The target is a bacterial protein annotated as an ABM domain, a small fold named after antibiotic biosynthesis monooxygenases; the sequence may be one domain of a longer protein. The binder is a nanobody, a single antibody domain that makes contact mainly through its CDR loops.

Target sequence: MLIIEGWLHFAPGEIDKFAEAARIMVEATHQEEGCLHYSFARDMANPDILRIAERWTDDAALDAHLTSPHMAAFGAGLAQVERIGADIRLYNGDEVRRIM

Starting binder sequence: EVQLVESGGGLVQPGGSLRLSCAASGVTSSENAMGWFRQAPGKGREFVATHVIYRTIDRTNYADSVKGRFTISRDNAGNSVYLQMNSLRAEDTAVYYCLFGDRSRFSPFFLEAYWGQGTQVTVSS

Here is the predicted structure of the unmutated complex.
Amino acid sequence: MLIIEGWLHFAPGEIDKFAEAARIMVEATHQEEGCLHYSFARDMANPDILRIAERWTDDAALDAHLTSPHMAAFGAGLAQVERIGADIRLYNGDEVRRIM
Amino acid sequence: EVQLVESGGGLVQPGGSLRLSCAASGVTSSENAMGWFRQAPGKGREFVATHVIYRTIDRTNYADSVKGRFTISRDNAGNSVYLQMNSLRAEDTAVYYCLFGDRSRFSPFFLEAYWGQGTQVTVSS
Repeated sequence: MLIIEGWLHFAPGEIDKFAEAARIMVEATHQEEGCLHYSFARDMANPDILRIAERWTDDAALDAHLTSPHMAAFGAGLAQVERIGADIRLYNGDEVRRIM
Repeated sequence: EVQLVESGGGLVQPGGSLRLSCAASGVTSSENAMGWFRQAPGKGREFVATHVIYRTIDRTNYADSVKGRFTISRDNAGNSVYLQMNSLRAEDTAVYYCLFGDRSRFSPFFLEAYWGQGTQVTVSS
């Protein structure tokens, strides 16, 4: 299982300009084969940070996602807002057990 | 650093055709995405077409609004991308932007894409 987690840090006030693009991205991504989880959330401690959580069945599913038209639209939207930082990481792992 | 040079925009009547070109220099990977977005006045950038070459992927994608009318292609070297636009309509009027992205430490392809300066396409009788 592939796991992506991280954050995008926007300049003050820029994250709201991106909200519709982010929503469209999540909706399109949920339709993809091999998408187990896909979520964007605003960080409670810093409202200019967008948190990212994703789970994918395998490399083929993630490759299809990264090269999709909705990823291209998302990237175009992201290029139009000011971003001051990012840290997004990919892990390979398995669920040990469900806690809740 | 990748640089993009666009050409081929202009004024055309409804039903006409144009061919846009975009040349990329400084390309270091044959595995990349190239494509076109457009922006009409007062609107955000809209996806038009992409061609992606990555691992087993060699795929073109089109927006529903342009399918059957527009064709994306590349030269043999893969460093220039073209957009053949046929049966043009007034709603195709926009600035067309070339994009280039590869899988680098700044991945994924479209998050740190390079963009051209834009070329104006105007469809008017």

Both chains are numbered sequentially as shown, not by an antibody scheme.

The target site is mostly helical. Asp59 and Asp63 give it negative charge, while Leu62, Leu66, Met71, Phe74 and Leu78 offer nonpolar surface. Thr67 and Pro69 lie between these patches, and strand residues such as Leu2 and Leu90 line an edge. In the starting model, the binder's CDR2 sits near Asp63 and Thr67, and its CDR3 covers much of the nonpolar surface.

Structures and outcomes here are computed, not measured: a structure prediction model rates each interface, and each effect is the difference between two ratings. Whether any of these designs binds in reality is unknown. Each trial mutates the current lead, which changes only when a variant ranks better.

## Trial 1: R103M

This mutation is in CDR3. In the starting design, the binder's Arg103 makes only slight contact with the target's Asp63 and Leu66.

The variant ranks better and becomes the current lead. Met103 now rests against Leu66, and the binder's Tyr54 reaches Leu66 too. Methionine's long, nonpolar side chain probably suits this leucine better than a charged one.

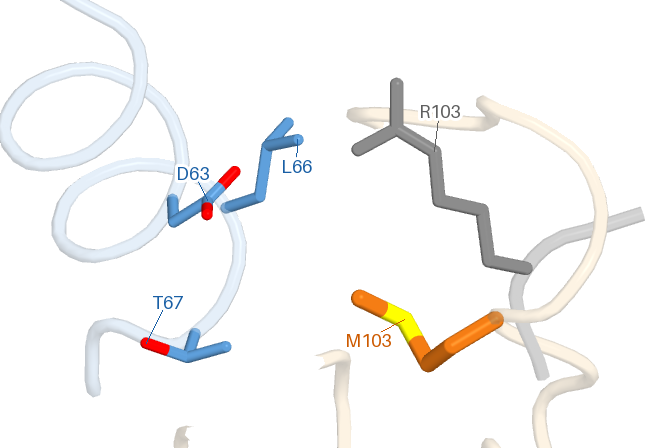
R103M near the target's Asp63, Leu66 and Thr67, with the old side chain in gray, the new one in orange and target residues in blue. In every panel, a dashed line is a polar contact in that particular model; only those that persist from model to model count as bonds in the text.

## Trial 2: Y54D

Tyr54, in the binder's CDR2, lies against the target's Asp63, Leu66 and Thr67. The mutation replaces its aromatic ring with a short, acidic side chain.

This one ranks far worse than the current lead, which stays. The predicted pose is too uncertain for its contacts to be read. A likely problem is repulsion, since the new negative charge would sit near Asp63.

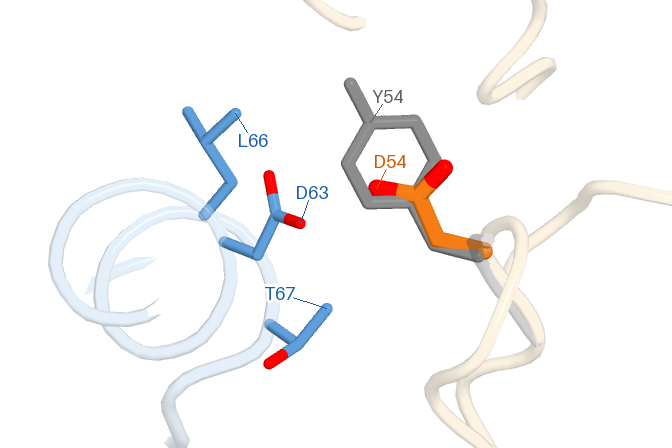
Y54D laid onto the earlier design's pose, with the target's Asp63, Leu66 and Thr67.

## Trial 3: R55Q

The binder's Arg55, also in CDR2, forms salt bridges with the target's Asp59 and Asp63. Glutamine is polar but uncharged.

Against the current lead, the variant ranks worse and is dropped. Gln55 keeps only a slight contact with Asp63. The loss of positive charge beside two acids is the probable reason.

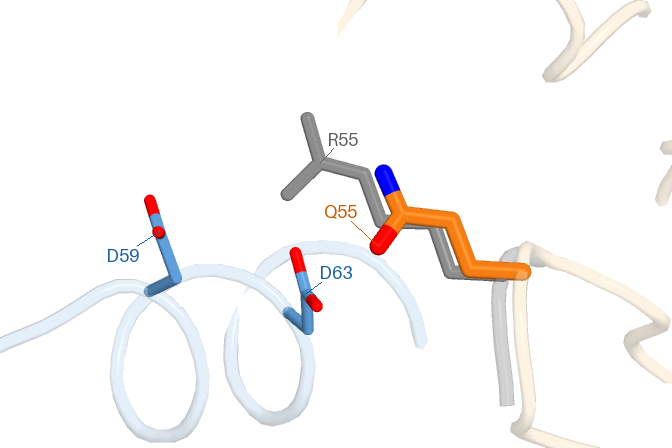
R55Q beside the target's Asp59 and Asp63.

## Trial 4: F109M

Phe109 is in CDR3. In the current lead it reaches into a nonpolar group on the target: Phe40, Ile52, Phe74, Leu78 and Ile88.

The variant ranks level with the current lead, so nothing is carried forward. Met109 leaves that group and sits against Met71 instead. Methionine is also large and nonpolar, which may be why the change costs so little here.

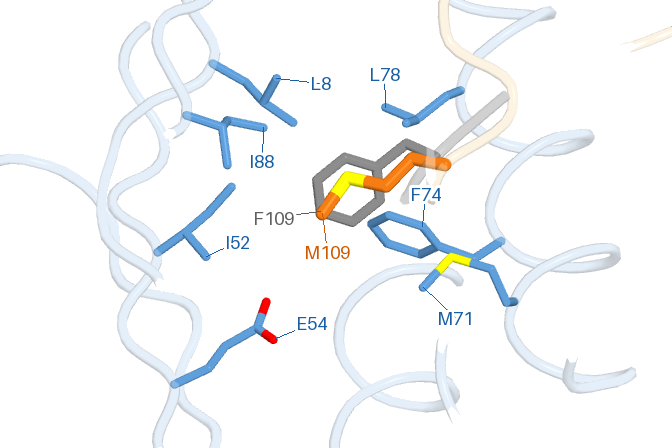
F109M with the target's Leu8, Ile52, Glu54, Met71, Phe74, Leu78 and Ile88.

## Trial 5: R59H

Arg59, in the binder's CDR2, hydrogen-bonds to the target's Thr67 and to the backbone of Ala64, and also lies against Thr67.

The histidine variant ranks worse, and the current lead holds. His59 has no lasting contact with the target, and Met103 loses its hold on Leu66. Histidine is shorter than arginine and often uncharged, so it may simply fail to replace those bonds.

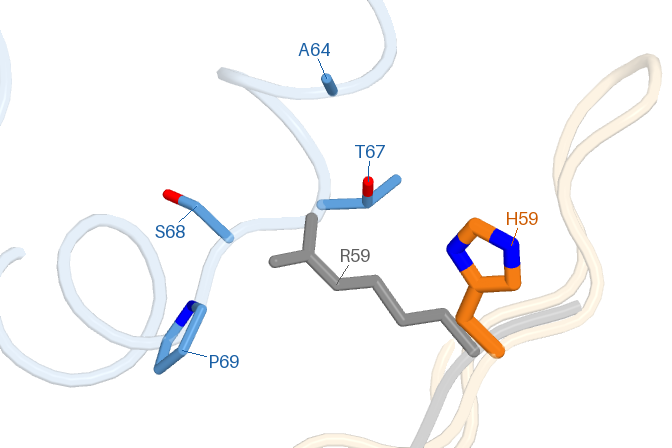
R59H near the target's Ala64, Thr67, Ser68 and Pro69.

## Trial 6: M103V

This mutation returns to CDR3 position 103, where Met103 rests on the target's Leu66. Valine is also nonpolar, but shorter.

It ranks far worse, and Met103 stays. Val103 only grazes Thr67, while Tyr54 loses Leu66 and Arg59 no longer lies against Thr67. The shorter side chain probably cannot cover Leu66.

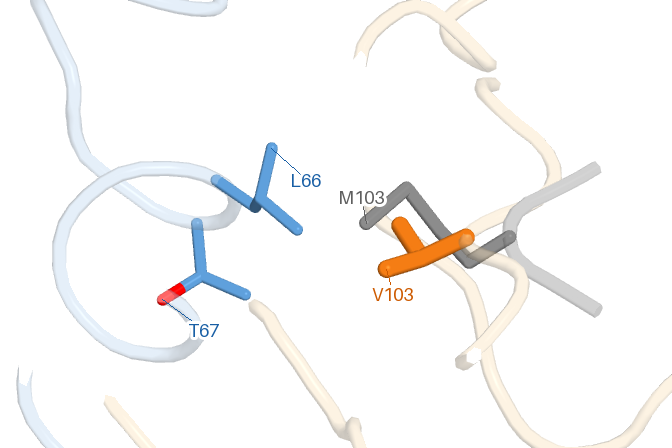
M103V near the target's Leu66 and Thr67.

## Trial 7: Y54Q

Here Tyr54 is changed again, from the same contacts with the target's Asp63, Leu66 and Thr67. Glutamine is polar, without a ring or a charge.

The result ranks worse than the current lead and is set aside. Gln54 makes only faint contact with the same three residues, and the binder's Trp115 loses Ala76. One plausible cost is a polar group placed here without a firm partner.

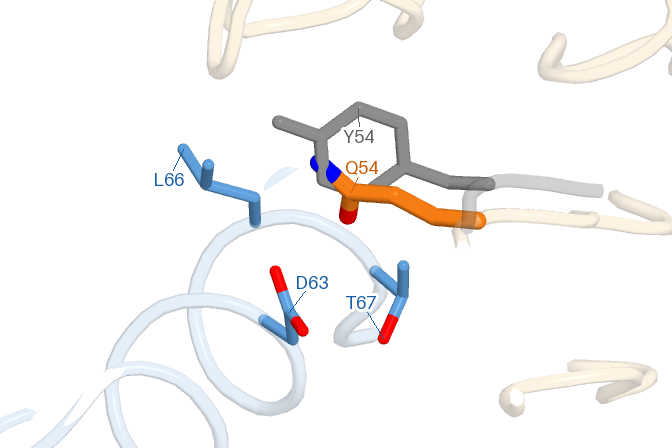
Y54Q beside the target's Asp63, Leu66 and Thr67.

## Trial 8: F106R

Phe106, in the binder's CDR3, sits against the target's Ile4, Leu62 and Leu66. The mutation swaps a nonpolar ring for a long, positively charged side chain.

The variant ranks better than the current lead and takes its place. Arg106 forms salt bridges with Asp59 and Asp63, hydrogen-bonds to the backbone of Asp59 and lies against Leu90. Tyr54 also gains a hydrogen bond to Asp63. Some framework contacts disappear, but the new charge pairing with two acids probably outweighs them.

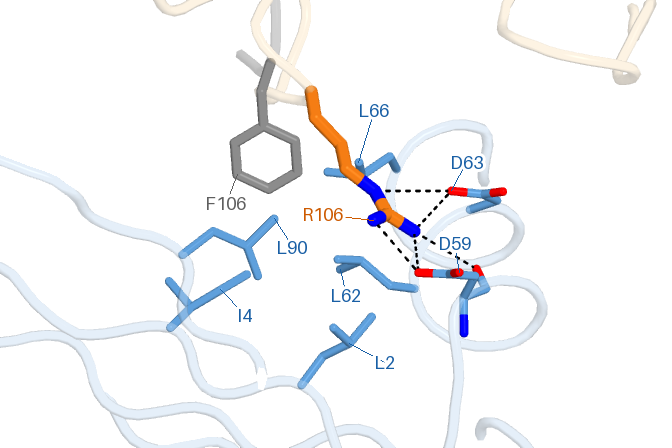
F106R with the target's Leu2, Ile4, Asp59, Leu62, Asp63, Leu66 and Leu90.

## Trial 9: Y54A

In the new lead, Tyr54 hydrogen-bonds to the target's Asp63 and lies against Asp63, Leu66 and Thr67. Alanine removes nearly all of that side chain.

The two designs rank about the same, so the current lead remains. Ala54 scarcely meets Thr67, and Arg59 loses its hydrogen bonds there, yet Arg55 gains a salt bridge with Asp59. That extra charge pairing may offset the losses, though the contacts do not settle it.

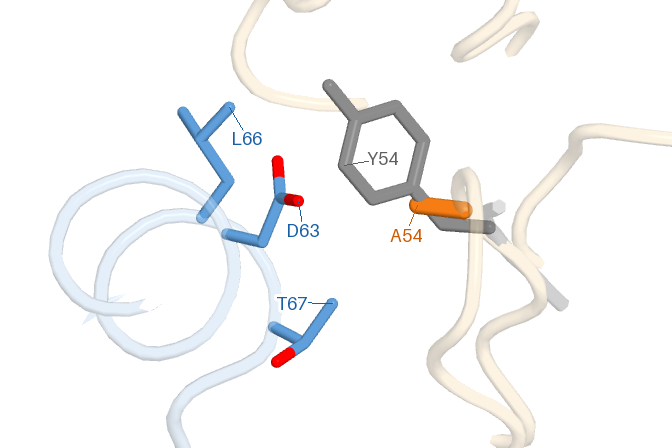
Y54A near the target's Asp63, Leu66 and Thr67.

## Trial 10: F110K

Phe110, in CDR3, is surrounded by the target's Met71, Phe74, Gly75 and Leu78. Lysine would bring a positive charge into this largely nonpolar spot.

It ranks far worse, and the mutation is rejected. Lys110 finds no stable contact on the target. Arg55 does gain a salt bridge with Asp59, evidently without making up the difference. A charged side chain is probably a poor match for these nonpolar neighbors.

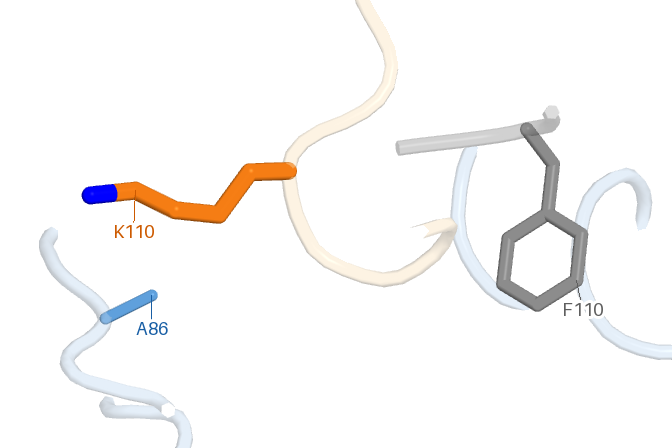
F110K with the old binder laid onto the new pose and the target's Ala86 drawn.

## Trial 11: R59K

At CDR2 position 59, Arg59 hydrogen-bonds to the target's Thr67, both to its side chain and to its backbone, and lies against it. Lysine keeps the positive charge.

The variant ranks better, and R59K joins the current lead. Lys59 retains the hydrogen bond to the Thr67 backbone but loses the other contacts. With fewer contacts than before, the model gives no clear reason for the gain.

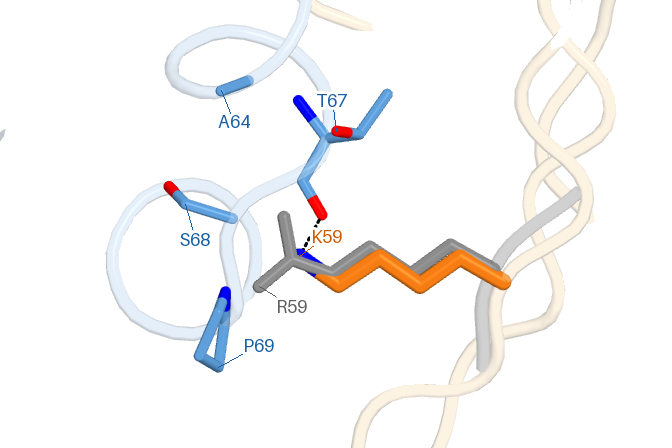
R59K near the target's Ala64, Thr67, Ser68 and Pro69.

## Trial 12: F110L

Phe110 still sits among the target's Met71, Phe74, Gly75 and Leu78. This time the replacement is nonpolar, but smaller and without a ring.

Once more the variant ranks far worse, leaving the current lead unchanged. Leu110 keeps only Gly75. Being nonpolar is apparently not enough here; the size and flat ring of phenylalanine probably matter too.

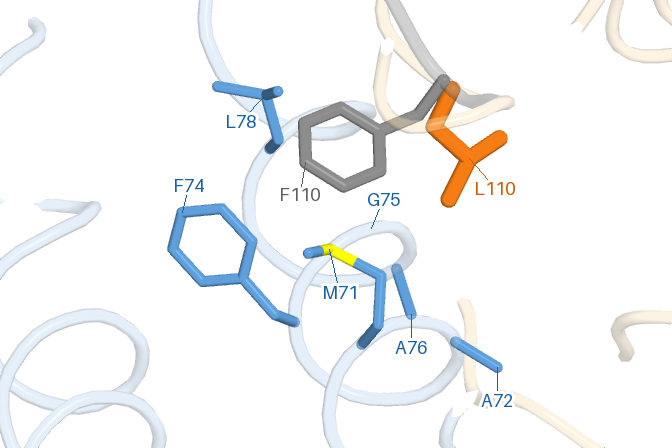
F110L with the target's Met71, Ala72, Phe74, Gly75, Ala76 and Leu78.

## Trial 13: F109V

In the current lead, the binder's Phe109 lies against the target's Ala72, a different setting from the one in trial 4. Valine is nonpolar but much smaller.

This variant ranks far worse and goes no further. Val109 meets Phe74, but Pro108 loses Leu66, and Phe110 loses Phe74 and Leu78. The smaller side chain may leave this part of CDR3 poorly supported.

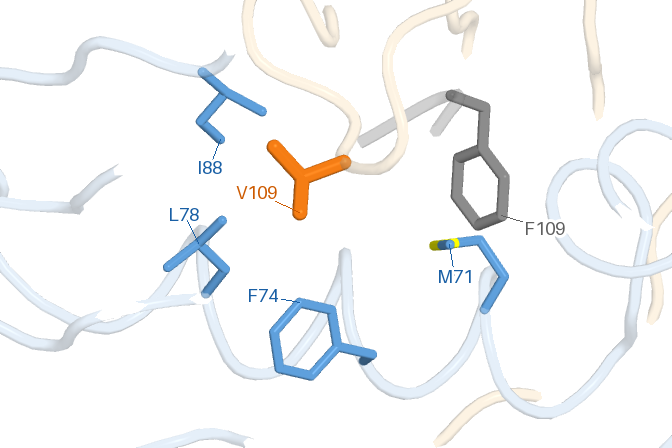
F109V with the old binder laid onto the new pose, near the target's Met71, Phe74, Leu78 and Ile88.

## Trial 14: F109M

The mutation from trial 4 is repeated on the current lead, where Phe109 touches the target's Ala72.

Now it ranks worse, and Phe109 is kept. Met109 still sits against Ala72, and the binder's Phe47 even gains Pro69, so the contacts do not explain the drop. Loss of the aromatic ring is one possibility.

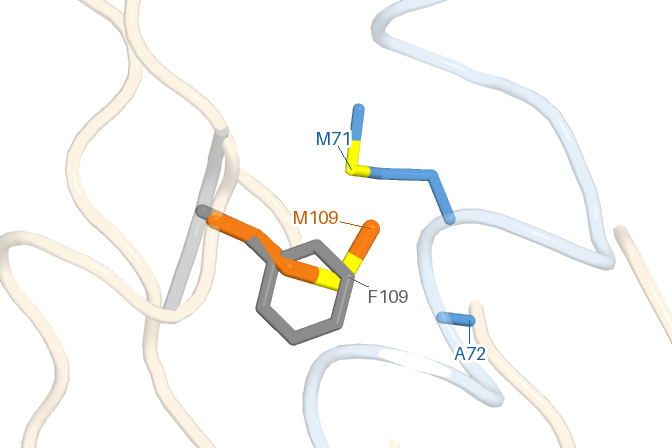
F109M beside the target's Met71 and Ala72.

## Trial 15: R106K

Arg106 holds salt bridges with the target's Asp59 and Asp63 and lies against Leu90. Lysine has the same charge but a different end group.

The current lead survives, as the lysine variant ranks worse. Lys106 makes only passing contact with Leu66, and Tyr54 loses its hydrogen bond to Asp63. Arginine's broader charged group, which can form more hydrogen bonds, is probably better at engaging two acids.

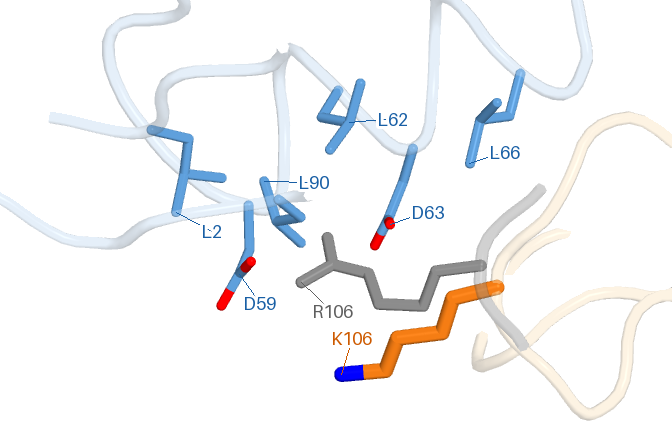
R106K with the target's Leu2, Asp59, Leu62, Asp63, Leu66 and Leu90.

## Trial 16: F109P

Phe109, against the target's Ala72, is replaced by proline, which is small and rigid.

The variant ranks worse than the current lead and is not adopted. Pro109 sits on Met71, while Phe110 shifts to Ala72 and loses Met71, Phe74 and Leu78. Proline's rigidity may disturb the loop and so cost Phe110 its place.

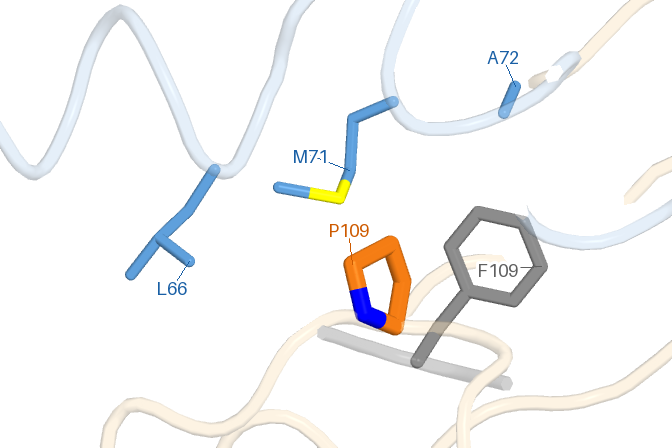
F109P near the target's Leu66, Met71 and Ala72.

## The overall best

The best design is the lead set in trial 11, carrying R103M, F106R and R59K. It ranks far better than the starting design, and the model is confident in its predicted interface.

Final binder sequence: EVQLVESGGGLVQPGGSLRLSCAASGVTSSENAMGWFRQAPGKGREFVATHVIYRTIDKTNYADSVKGRFTISRDNAGNSVYLQMNSLRAEDTAVYYCLFGDMSRRSPFFLEAYWGQGTQVTVSS

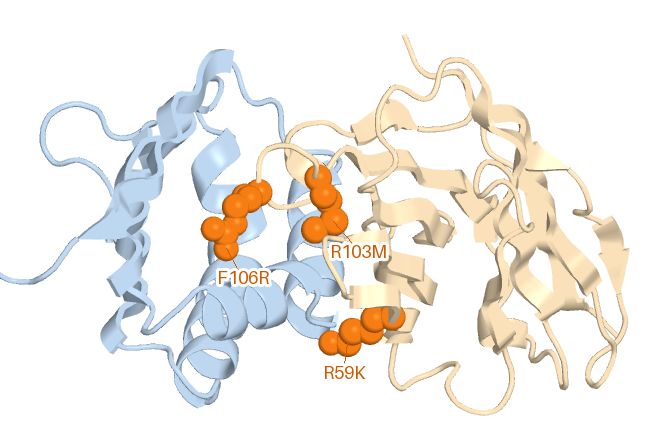
The whole final complex, with the target in pale blue, the binder in pale orange and the side chains that differ from the start as orange spheres.

## What this target wants from a binder

The predictions favor positive charge facing Asp59 and Asp63. Arginine does this at positions 55 and 106, where glutamine and lysine respectively rank worse. An acid at position 54 is best avoided. Tyrosine there outranks glutamine, but alanine matches it in a later lead, so the ring's value is uncertain.

Among the target's Met71, Phe74, Gly75 and Leu78, position 110 favors phenylalanine; both lysine and leucine rank far worse. Phenylalanine is also the safest choice at 109, although methionine matched it in an earlier lead. Position 103 favors a long, nonpolar methionine against Leu66, over both arginine and the shorter valine.

Near Thr67, position 59 favors lysine over arginine, for reasons the contacts leave open, while histidine ranks worse than arginine. Other contacts, such as Val52 on Thr67 and Trp115 on Ala79, were never varied, so their importance remains untested.